# Editing a minibinder against a Clostridiaceae phosphoserine phosphatase

A tryptophan stands out from one helix of the target, a phosphoserine phosphatase from Clostridiaceae. It belongs to a largely helical site where leucines and valines lie among lysines and arginines. The binder is a small helical protein of 70 residues.

Target sequence: MDRLALFDVDYTLTRVETQVALLKHLIRKDPKLLRFLPLSVLGGLGWTLRLLDERQAKQLNLYMLRGYSQEALDQLGRQFFHQGIKPSLYLDGLQTLSRHHREGYRVILLSASPEFYIRFFELSPLVEKAMGSRFEVKNDIFTGQMEGKNNKGAEKMRRLMDYLGEDAIDWGGSVAYSDSLSDRPILEATGTAFLINHRRHKDFPVLTWT

Starting binder: QPKSFLAAQIQAIGDLISSWTNPGETDNEYRDRPLSPEERARAKAHRARLKEVAPDFFGETPEEAEANAQ

Folding the sequences together gives this model.
């Protein structure tokens, strides 16, 4: 039976919210994209005020990418992974991930952030699979629309089970890491689970990663 | 440390503004250009520290090395 080491990405392995870090990356490269910043902020404000849900806010944050081809998204995702994500990684998180891999765990990343850049974690030989929220590319044009459900909470668990198929999993010997209780389905599925850089919690021990 | 999406957006705006309004302090700091010598040194040290702590994580292939040059 296989043991899993499950990791959230944003604010768990990274010190940043990567979708917002992507926005910063894009505007630094092309300042004309600043014209989309008010729309992105209105999305975030709308979500904070409960006028929009997370899906809608994230779609607005990526509005500036509408029109990109699949090839352009791939190139952007690779560049952003190397230039934006890698520098933001917690050392303690990578050490933990590497240790689990050496111990024979299947390392799987589950993120609500866009899969087009999250998938580049799979460039690491330590990472078996990195799943993110999928966005529509229709007729080779990024539409800004999220495909299906935001990969968060229960959806992370459903996507994980679909990936695992009929594999025999030792859930009691598995471990999960996340910064947020929104991932409770994943945290409760494994025999050991930790909250990262979180307030003290009765059910899940907290680790401080830097 | 921002925890909400909006807070992260506000932080990113501040970073962008800082990079555009402080050219006299470090002309390369926070610009859409190559990092300053200090910023490059910090990034290099951070990357070296990551390789020390998790040497297998960055298993750089020729393709990865080429992508990093982009």

Every structure here, and every gain, loss or lack of change, is a computational estimate rather than a measurement.

At the start, binder helix 1 lies along the target surface that includes Val20, Lys24 and Trp47, while helix 3 covers a second patch around the target's Lys86, Leu89 and Leu94. All edits are in the binder. Each mutant is built from and compared with the working design, the best so far, and replaces it only by outperforming it.

## Gln9→Val + Leu16→Gln

This mutant underperforms in silico and has no reliable pose. Binder Gln9 hydrogen-bonds to the target's Asn61 and Ser40 backbone, which valine's side chain cannot do. Binder Leu16 rests on the target's Lys24, Ile27 and Arg28, whose hydrocarbon portions probably suit leucine better than glutamine. Either edit could be responsible.

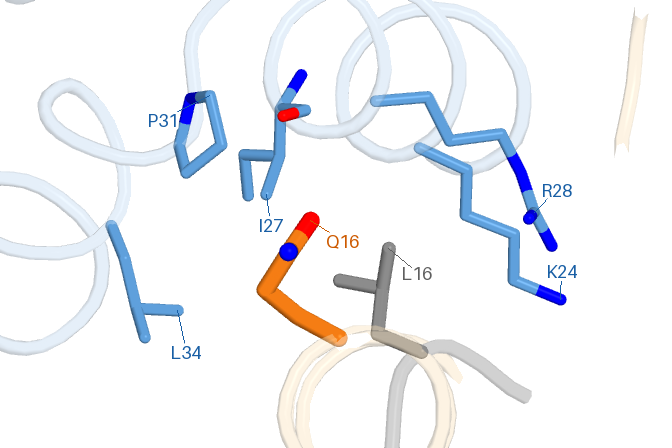
Leu16→Gln near target Lys24, Ile27 and Arg28, with the old side chain gray, the new one orange and target residues blue. Throughout, dashed lines are the polar contacts of just the one model drawn; the text goes by what most predictions agree on, which may be fewer bonds.

## Leu6→Met

Predicted affinity is lower. Leu6, in helix 1, fits against the target's Gly44, Leu45 and Thr48. Methionine is also hydrophobic, but its longer, more flexible chain may fit this shallow surface less well; the model offers no dependable pose to check.

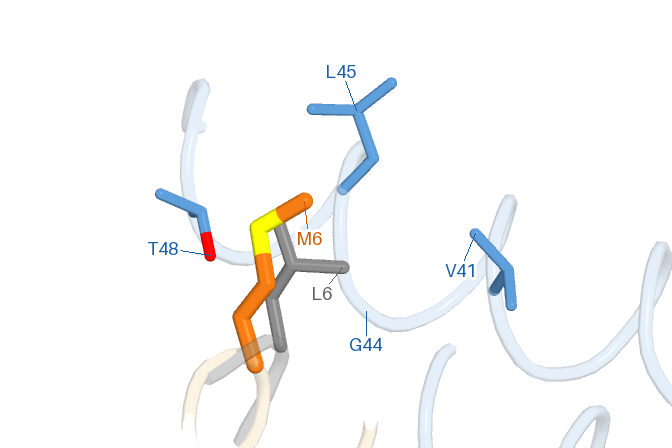
Leu6→Met beside target Gly44, Leu45 and Thr48.

## Val53→Ala + Gln70→Val

The pair is predicted to be tolerated, without a gain, so the working design stays. In helix 3, Val53 leans on target Gln95, whereas alanine only grazes Gln95 and Leu91. The binder's last residue makes no lasting contact in either form. Binder Pro2 also loses its backbone hydrogen bond to target Tyr11, apparently at little cost.

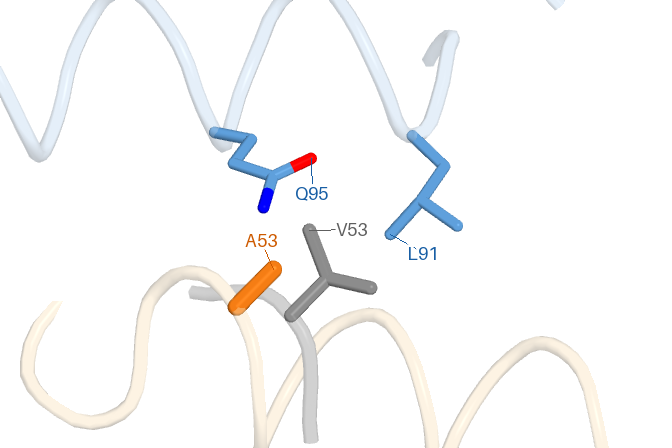
Val53→Ala with target Leu91 and Gln95.

## Pro2→Val + Phe5→Leu

These edits are predicted to be damaging, and the pose becomes uncertain. Phe5 spreads its ring across a broad target surface including Val20, Trp47 and Asn61, which leucine probably covers less fully. Replacing Pro2, whose backbone bonds to target Tyr11, may also loosen the start of helix 1.

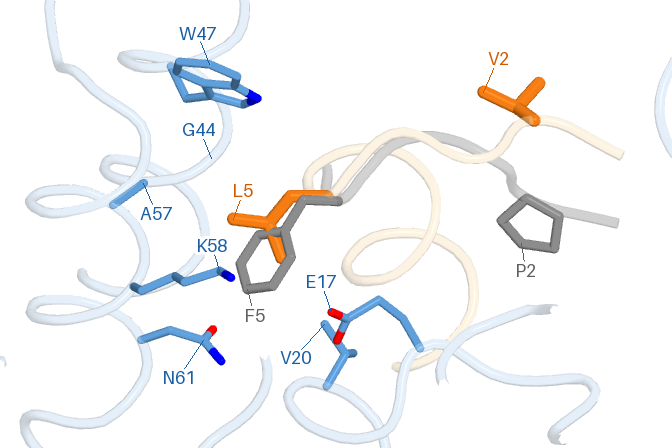
Phe5→Leu and Pro2→Val, with target residues including Val20, Trp47 and Asn61.

## Gln9→Met

The mutant underperforms in silico, with no trustworthy placement. Methionine could keep Gln9's packing against target Val20 but cannot reproduce its hydrogen bonds to target Ser40 and Asn61. In this working design, those bonds may help position helix 1.

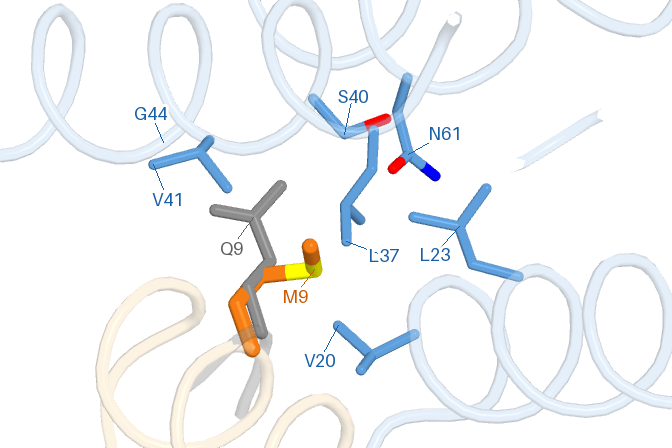
Gln9→Met among target Val20, Leu23, Ser40 and Asn61.

## Val53→Leu + Phe58→His

This combination is predicted to be advantageous and becomes the working design. Leu53 reaches further than valine, adding target Leu94 to the Gln95 contact. His58 only brushes the target's His82 and Lys86, where phenylalanine had rested on Lys86. Binder His46 gains a hydrogen bond to the target's Leu89 backbone. The extra hydrophobic reach is a plausible benefit, though neither edit is tested alone.

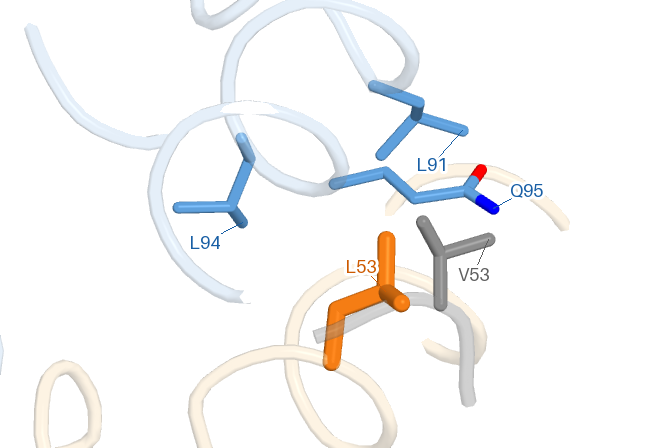
Val53→Leu beside target Leu91, Leu94 and Gln95.

## Asp32→Glu + Phe57→Arg + Pro62→Gly

Predicted affinity is lower, and no convincing pose emerges. Phe57, in helix 3, nestles against the target's Leu89, Leu94, Phe121 and Ser124, an unfavorable place for arginine's charge. That is the likeliest problem, but Glu32 could also disturb Asp32's salt bridge to target Arg28, and glycine could loosen helix 4, where Pro62 makes no steady contact.

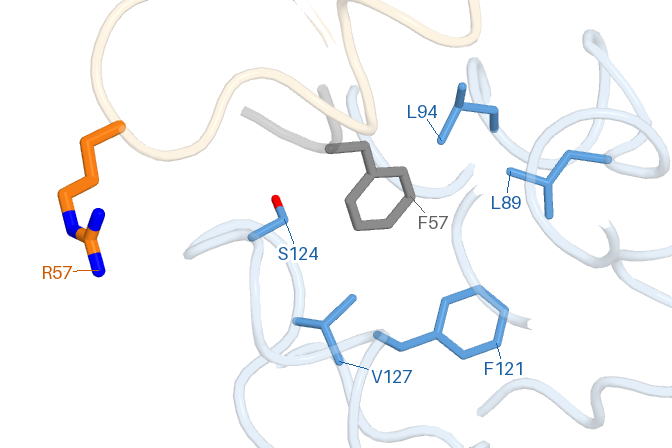
Phe57→Arg laid onto the earlier pose, near target Leu89, Leu94 and Phe121.

## Gly14→Ala + Ala54→Ser + His58→Phe

The mutant outperforms in silico, and all three edits carry forward. In a shifted pose, the restored Phe58 packs against the target's Phe81, Lys86, Leu89 and Ser124, far more snugly than histidine did. Ser54 gives up alanine's contact with target Leu94 and just skims Lys86, while binder Glu60 gains a salt bridge to that lysine. Ala14 makes no steady contact but may stiffen helix 1. The contributions cannot be separated.

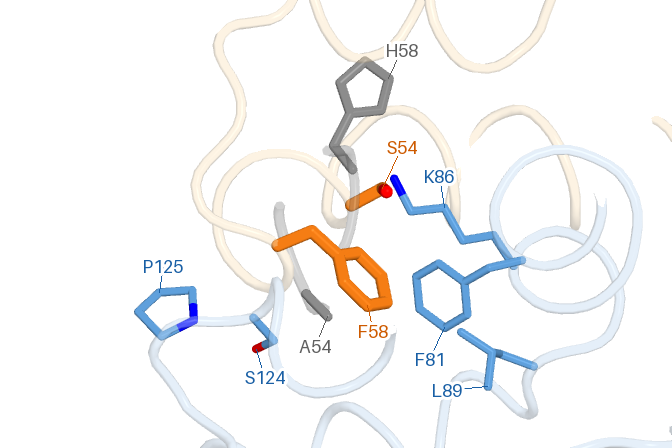
His58→Phe and Ala54→Ser near target Phe81, Lys86 and Leu89, with the old binder laid onto the new pose.

## Ile10→Arg

Predicted affinity is higher, so Arg10 joins the working design. Neither side chain at this helix 1 position holds a target contact, so direct contacts do not explain the gain. The pose shifts: binder Arg42 pairs with target Asp92, and binder Ala43 and His46 reach target Thr210, while Phe5 and Leu6 lose some packing. Replacing an exposed hydrophobic residue may favor a different seating.

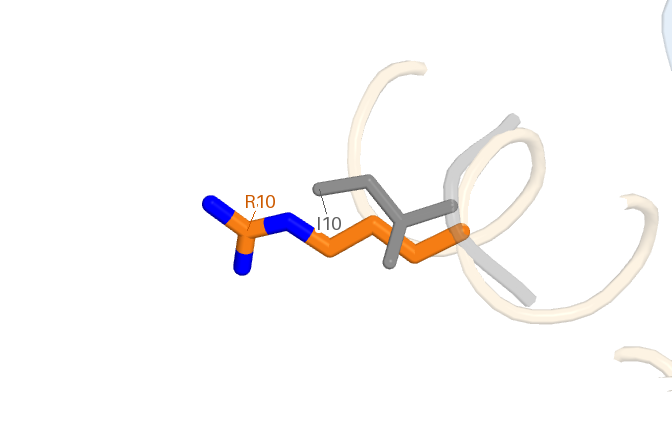
Ile10→Arg, with no target residue close enough to draw.

## Gln1→Ile + Phe58→Lys + Ala69→Ser

Together these are predicted to be severely damaging, leaving no reliable pose. Lysine removes the ring lying against target Phe81 and Leu89 and brings a positive charge near target Lys86, making it the main suspect. Binder Gln1 has no steady contact, and Ala69 bonds to target Gln83 through backbone, though neither edit can be cleared.

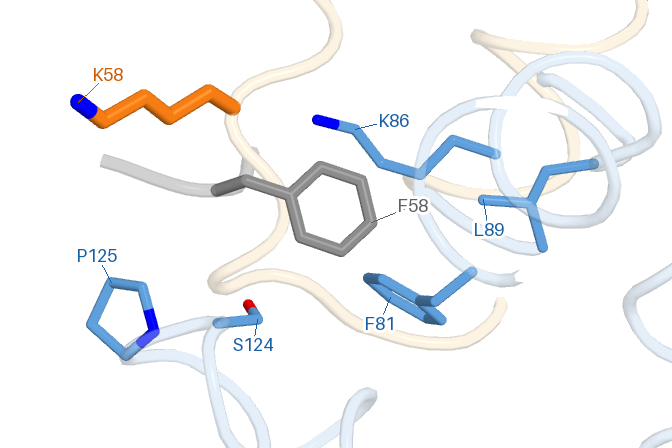
Phe58→Lys laid onto the earlier pose, beside target Phe81, Lys86 and Leu89.

## Gln9→Asn

Predicted affinity is much lower, and the binder's placement is unresolved. Gln9 no longer holds a steady contact in the working design, so lost bonds do not explain this. Asparagine is shorter and less favorable in helices, and may destabilize helix 1.

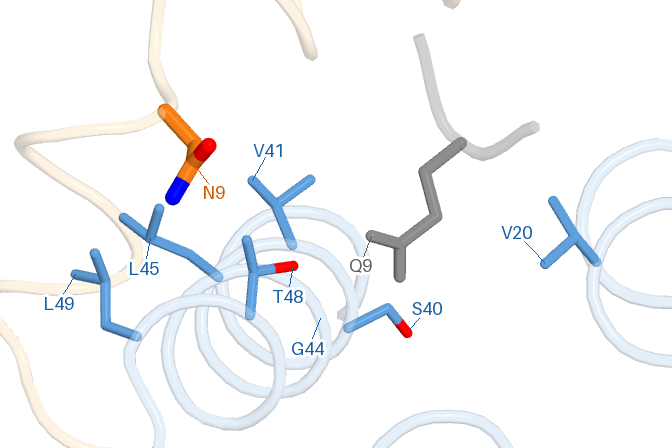
Gln9→Asn laid onto the earlier pose, near target Val20, Ser40 and Val41.

## Glu29→Pro + Pro34→Leu + Phe57→Asp

This mutant underperforms badly in silico and lacks a credible pose. Phe57 now lies against the target's Leu91, Leu94, Gln95 and Ser98, and aspartate would put a charge beside those leucines. The other positions make no steady contact, but adding proline to helix 2 and removing it from the following loop could disrupt the fold.

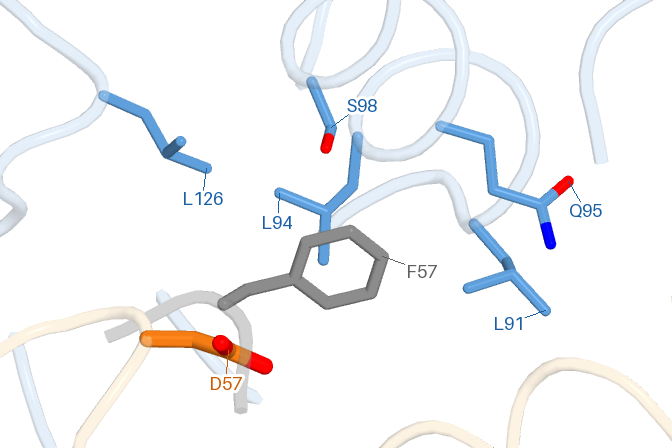
Phe57→Asp with target Leu91, Leu94, Gln95 and Ser98.

## Asp15→Glu + Arg33→His + Arg47→Met

The set is predicted to be damaging, despite some attractive contacts. Glu15 forms a salt bridge with target Lys24, where Asp15 had no stable partner. Met47 escapes Arg47's like-charge encounter with target Arg15 and settles on target Lys86 and Pro87. Position 33 stays out of contact. However, the pose shifts and helix 3 loses its links to target Asp92 and Thr210, which may outweigh the gains.

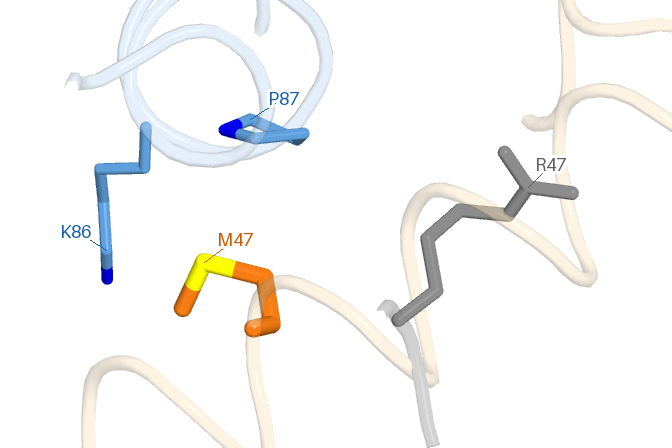
Arg47→Met near target Lys86 and Pro87, with the old binder laid onto the new pose.

## Pro2→Met

Predicted affinity is far lower, with no dependable pose. Pro2 has no steady target contact here, so the contacts give no explanation. Proline often suits a helix's first turn, and its rigidity may be what matters.

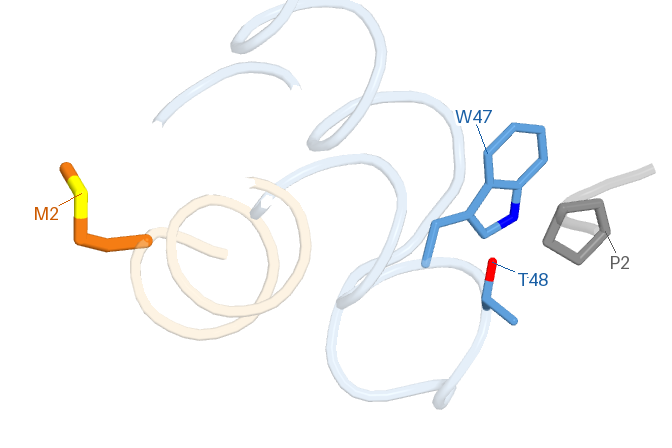
Pro2→Met laid onto the earlier pose, near target Trp47 and Thr48.

## Leu50→Trp

Tryptophan is predicted to be tolerated, bringing no clear gain, and is not kept. Leu50 touches target Leu89; the larger ring adds target Lys86, Leu91 and Leu94. The pose shifts, though, and binder Ile13 and Arg49 lose their packing on target Leu37 and Leu91. Local gains seem to be offset elsewhere.

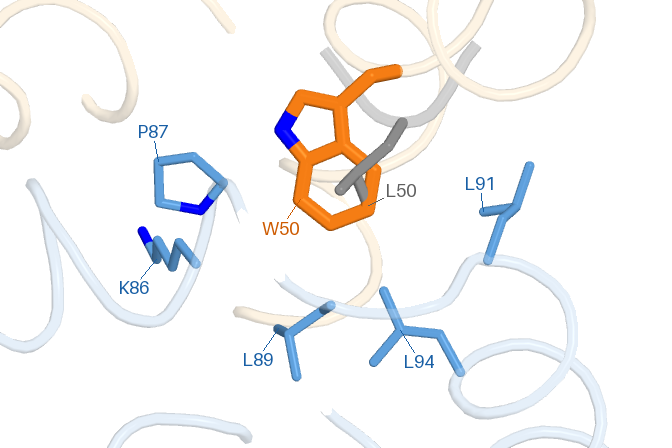
Leu50→Trp among target Lys86, Leu89, Leu91 and Leu94.

## Ala43→Ser

Predicted affinity is essentially unchanged, so alanine stays. Serine keeps this helix 3 position against target Thr210 and adds a hydrogen bond to target Arg15. Such a bond may simply replace one made with water.

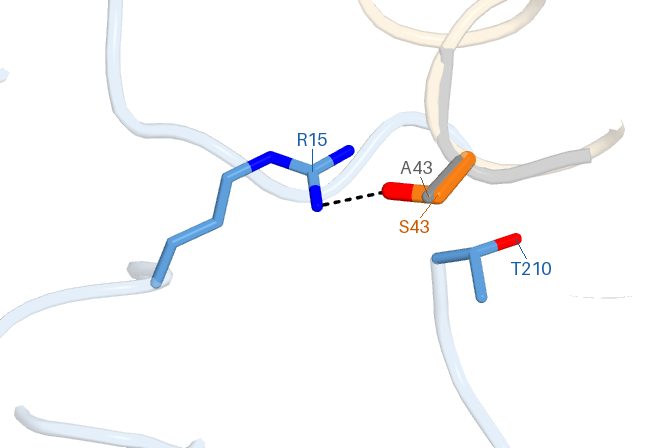
Ala43→Ser with target Arg15 and Thr210.

## Leu6→Glu + Asp27→Glu

These edits are predicted to be highly damaging, and no clear pose remains. Neither position holds a steady contact in the working design, so the cause is uncertain. Leu6 faced a largely nonpolar target surface in the starting design, making its new charge more suspect than the conservative edit in helix 2.

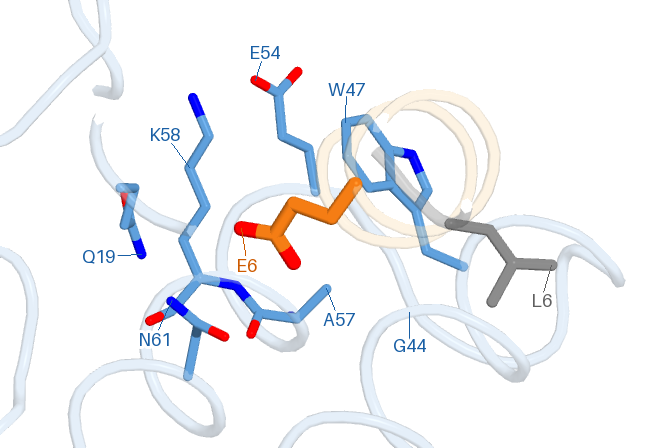
Leu6→Glu laid onto the earlier pose, near target Gly44, Trp47 and Lys58.

## Gln9→Met + Tyr30→Arg

The mutant outperforms in silico by a wide margin and becomes the working design. Where Gln9 had no steady contact, Met9 packs among the target's Val20, Leu23, Ser40 and Val41. Position 30, in helix 2, stays out of contact. The pose shifts, returning binder Leu6 to target Gly44 and Ala12 to target Lys24, while the salt bridge to target Asp92 disappears.

Gln9→Met alone lowered predicted affinity earlier, when glutamine still made hydrogen bonds. The altered background, Arg30, or both may explain the reversal, so methionine cannot take sole credit.

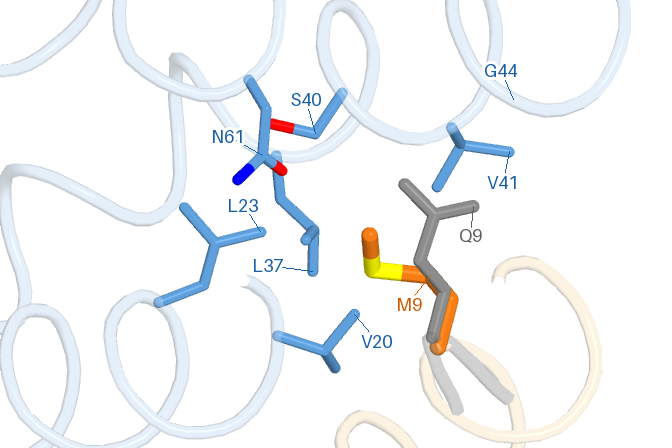
Gln9→Met among target Val20, Leu23, Ser40 and Val41.

## The final design

This last mutant is the best overall, with a confidently modelled interface and much higher predicted affinity than the start. It carries Gln9→Met + Ile10→Arg + Gly14→Ala + Tyr30→Arg + Val53→Leu + Ala54→Ser.

Final binder: QPKSFLAAMRQAIADLISSWTNPGETDNERRDRPLSPEERARAKAHRARLKELSPDFFGETPEEAEANAQ

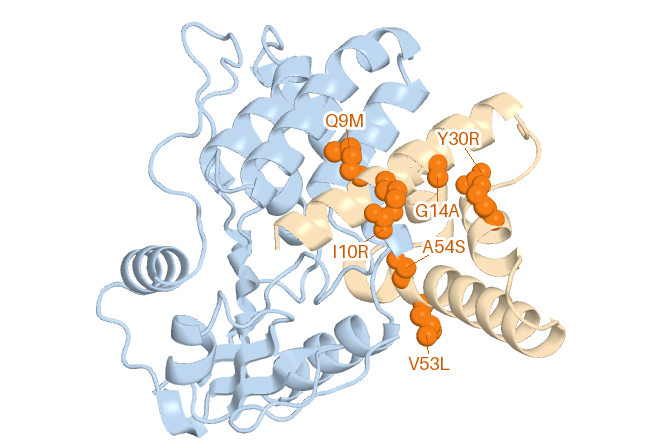
The final complex, with the target pale blue, the binder pale orange and side chains that differ from the start as orange spheres.

## What this target wants from a binder

The predictions favor two hydrophobic contact areas edged with charge. On binder helix 1, Phe5 and Leu6 cover the target around Gly44, Trp47 and Thr48, Met9 reaches Val20 and Leu23, and Ile13, Leu16 and Trp20 continue along the target's Leu37, Ile27 and Leu34. On helix 3, aromatic Phe57 meets target Leu94 and Leu126, and Phe58 meets Phe81 and Leu89. At the edges, the binder's acidic Asp15, Asp27 and Glu60 complement the target's Lys24, Arg28 and Lys86.

The models also favor keeping binder Pro2 and Leu6 and having arginine at position 10, while methionine at 9 is favored only in the later context. They argue against asparagine at 9 and against charges at 6, 57 or 58, although those charges were tried only alongside other edits. Extra bulk at 50 or an added hydrogen bond at 43 brings no predicted gain.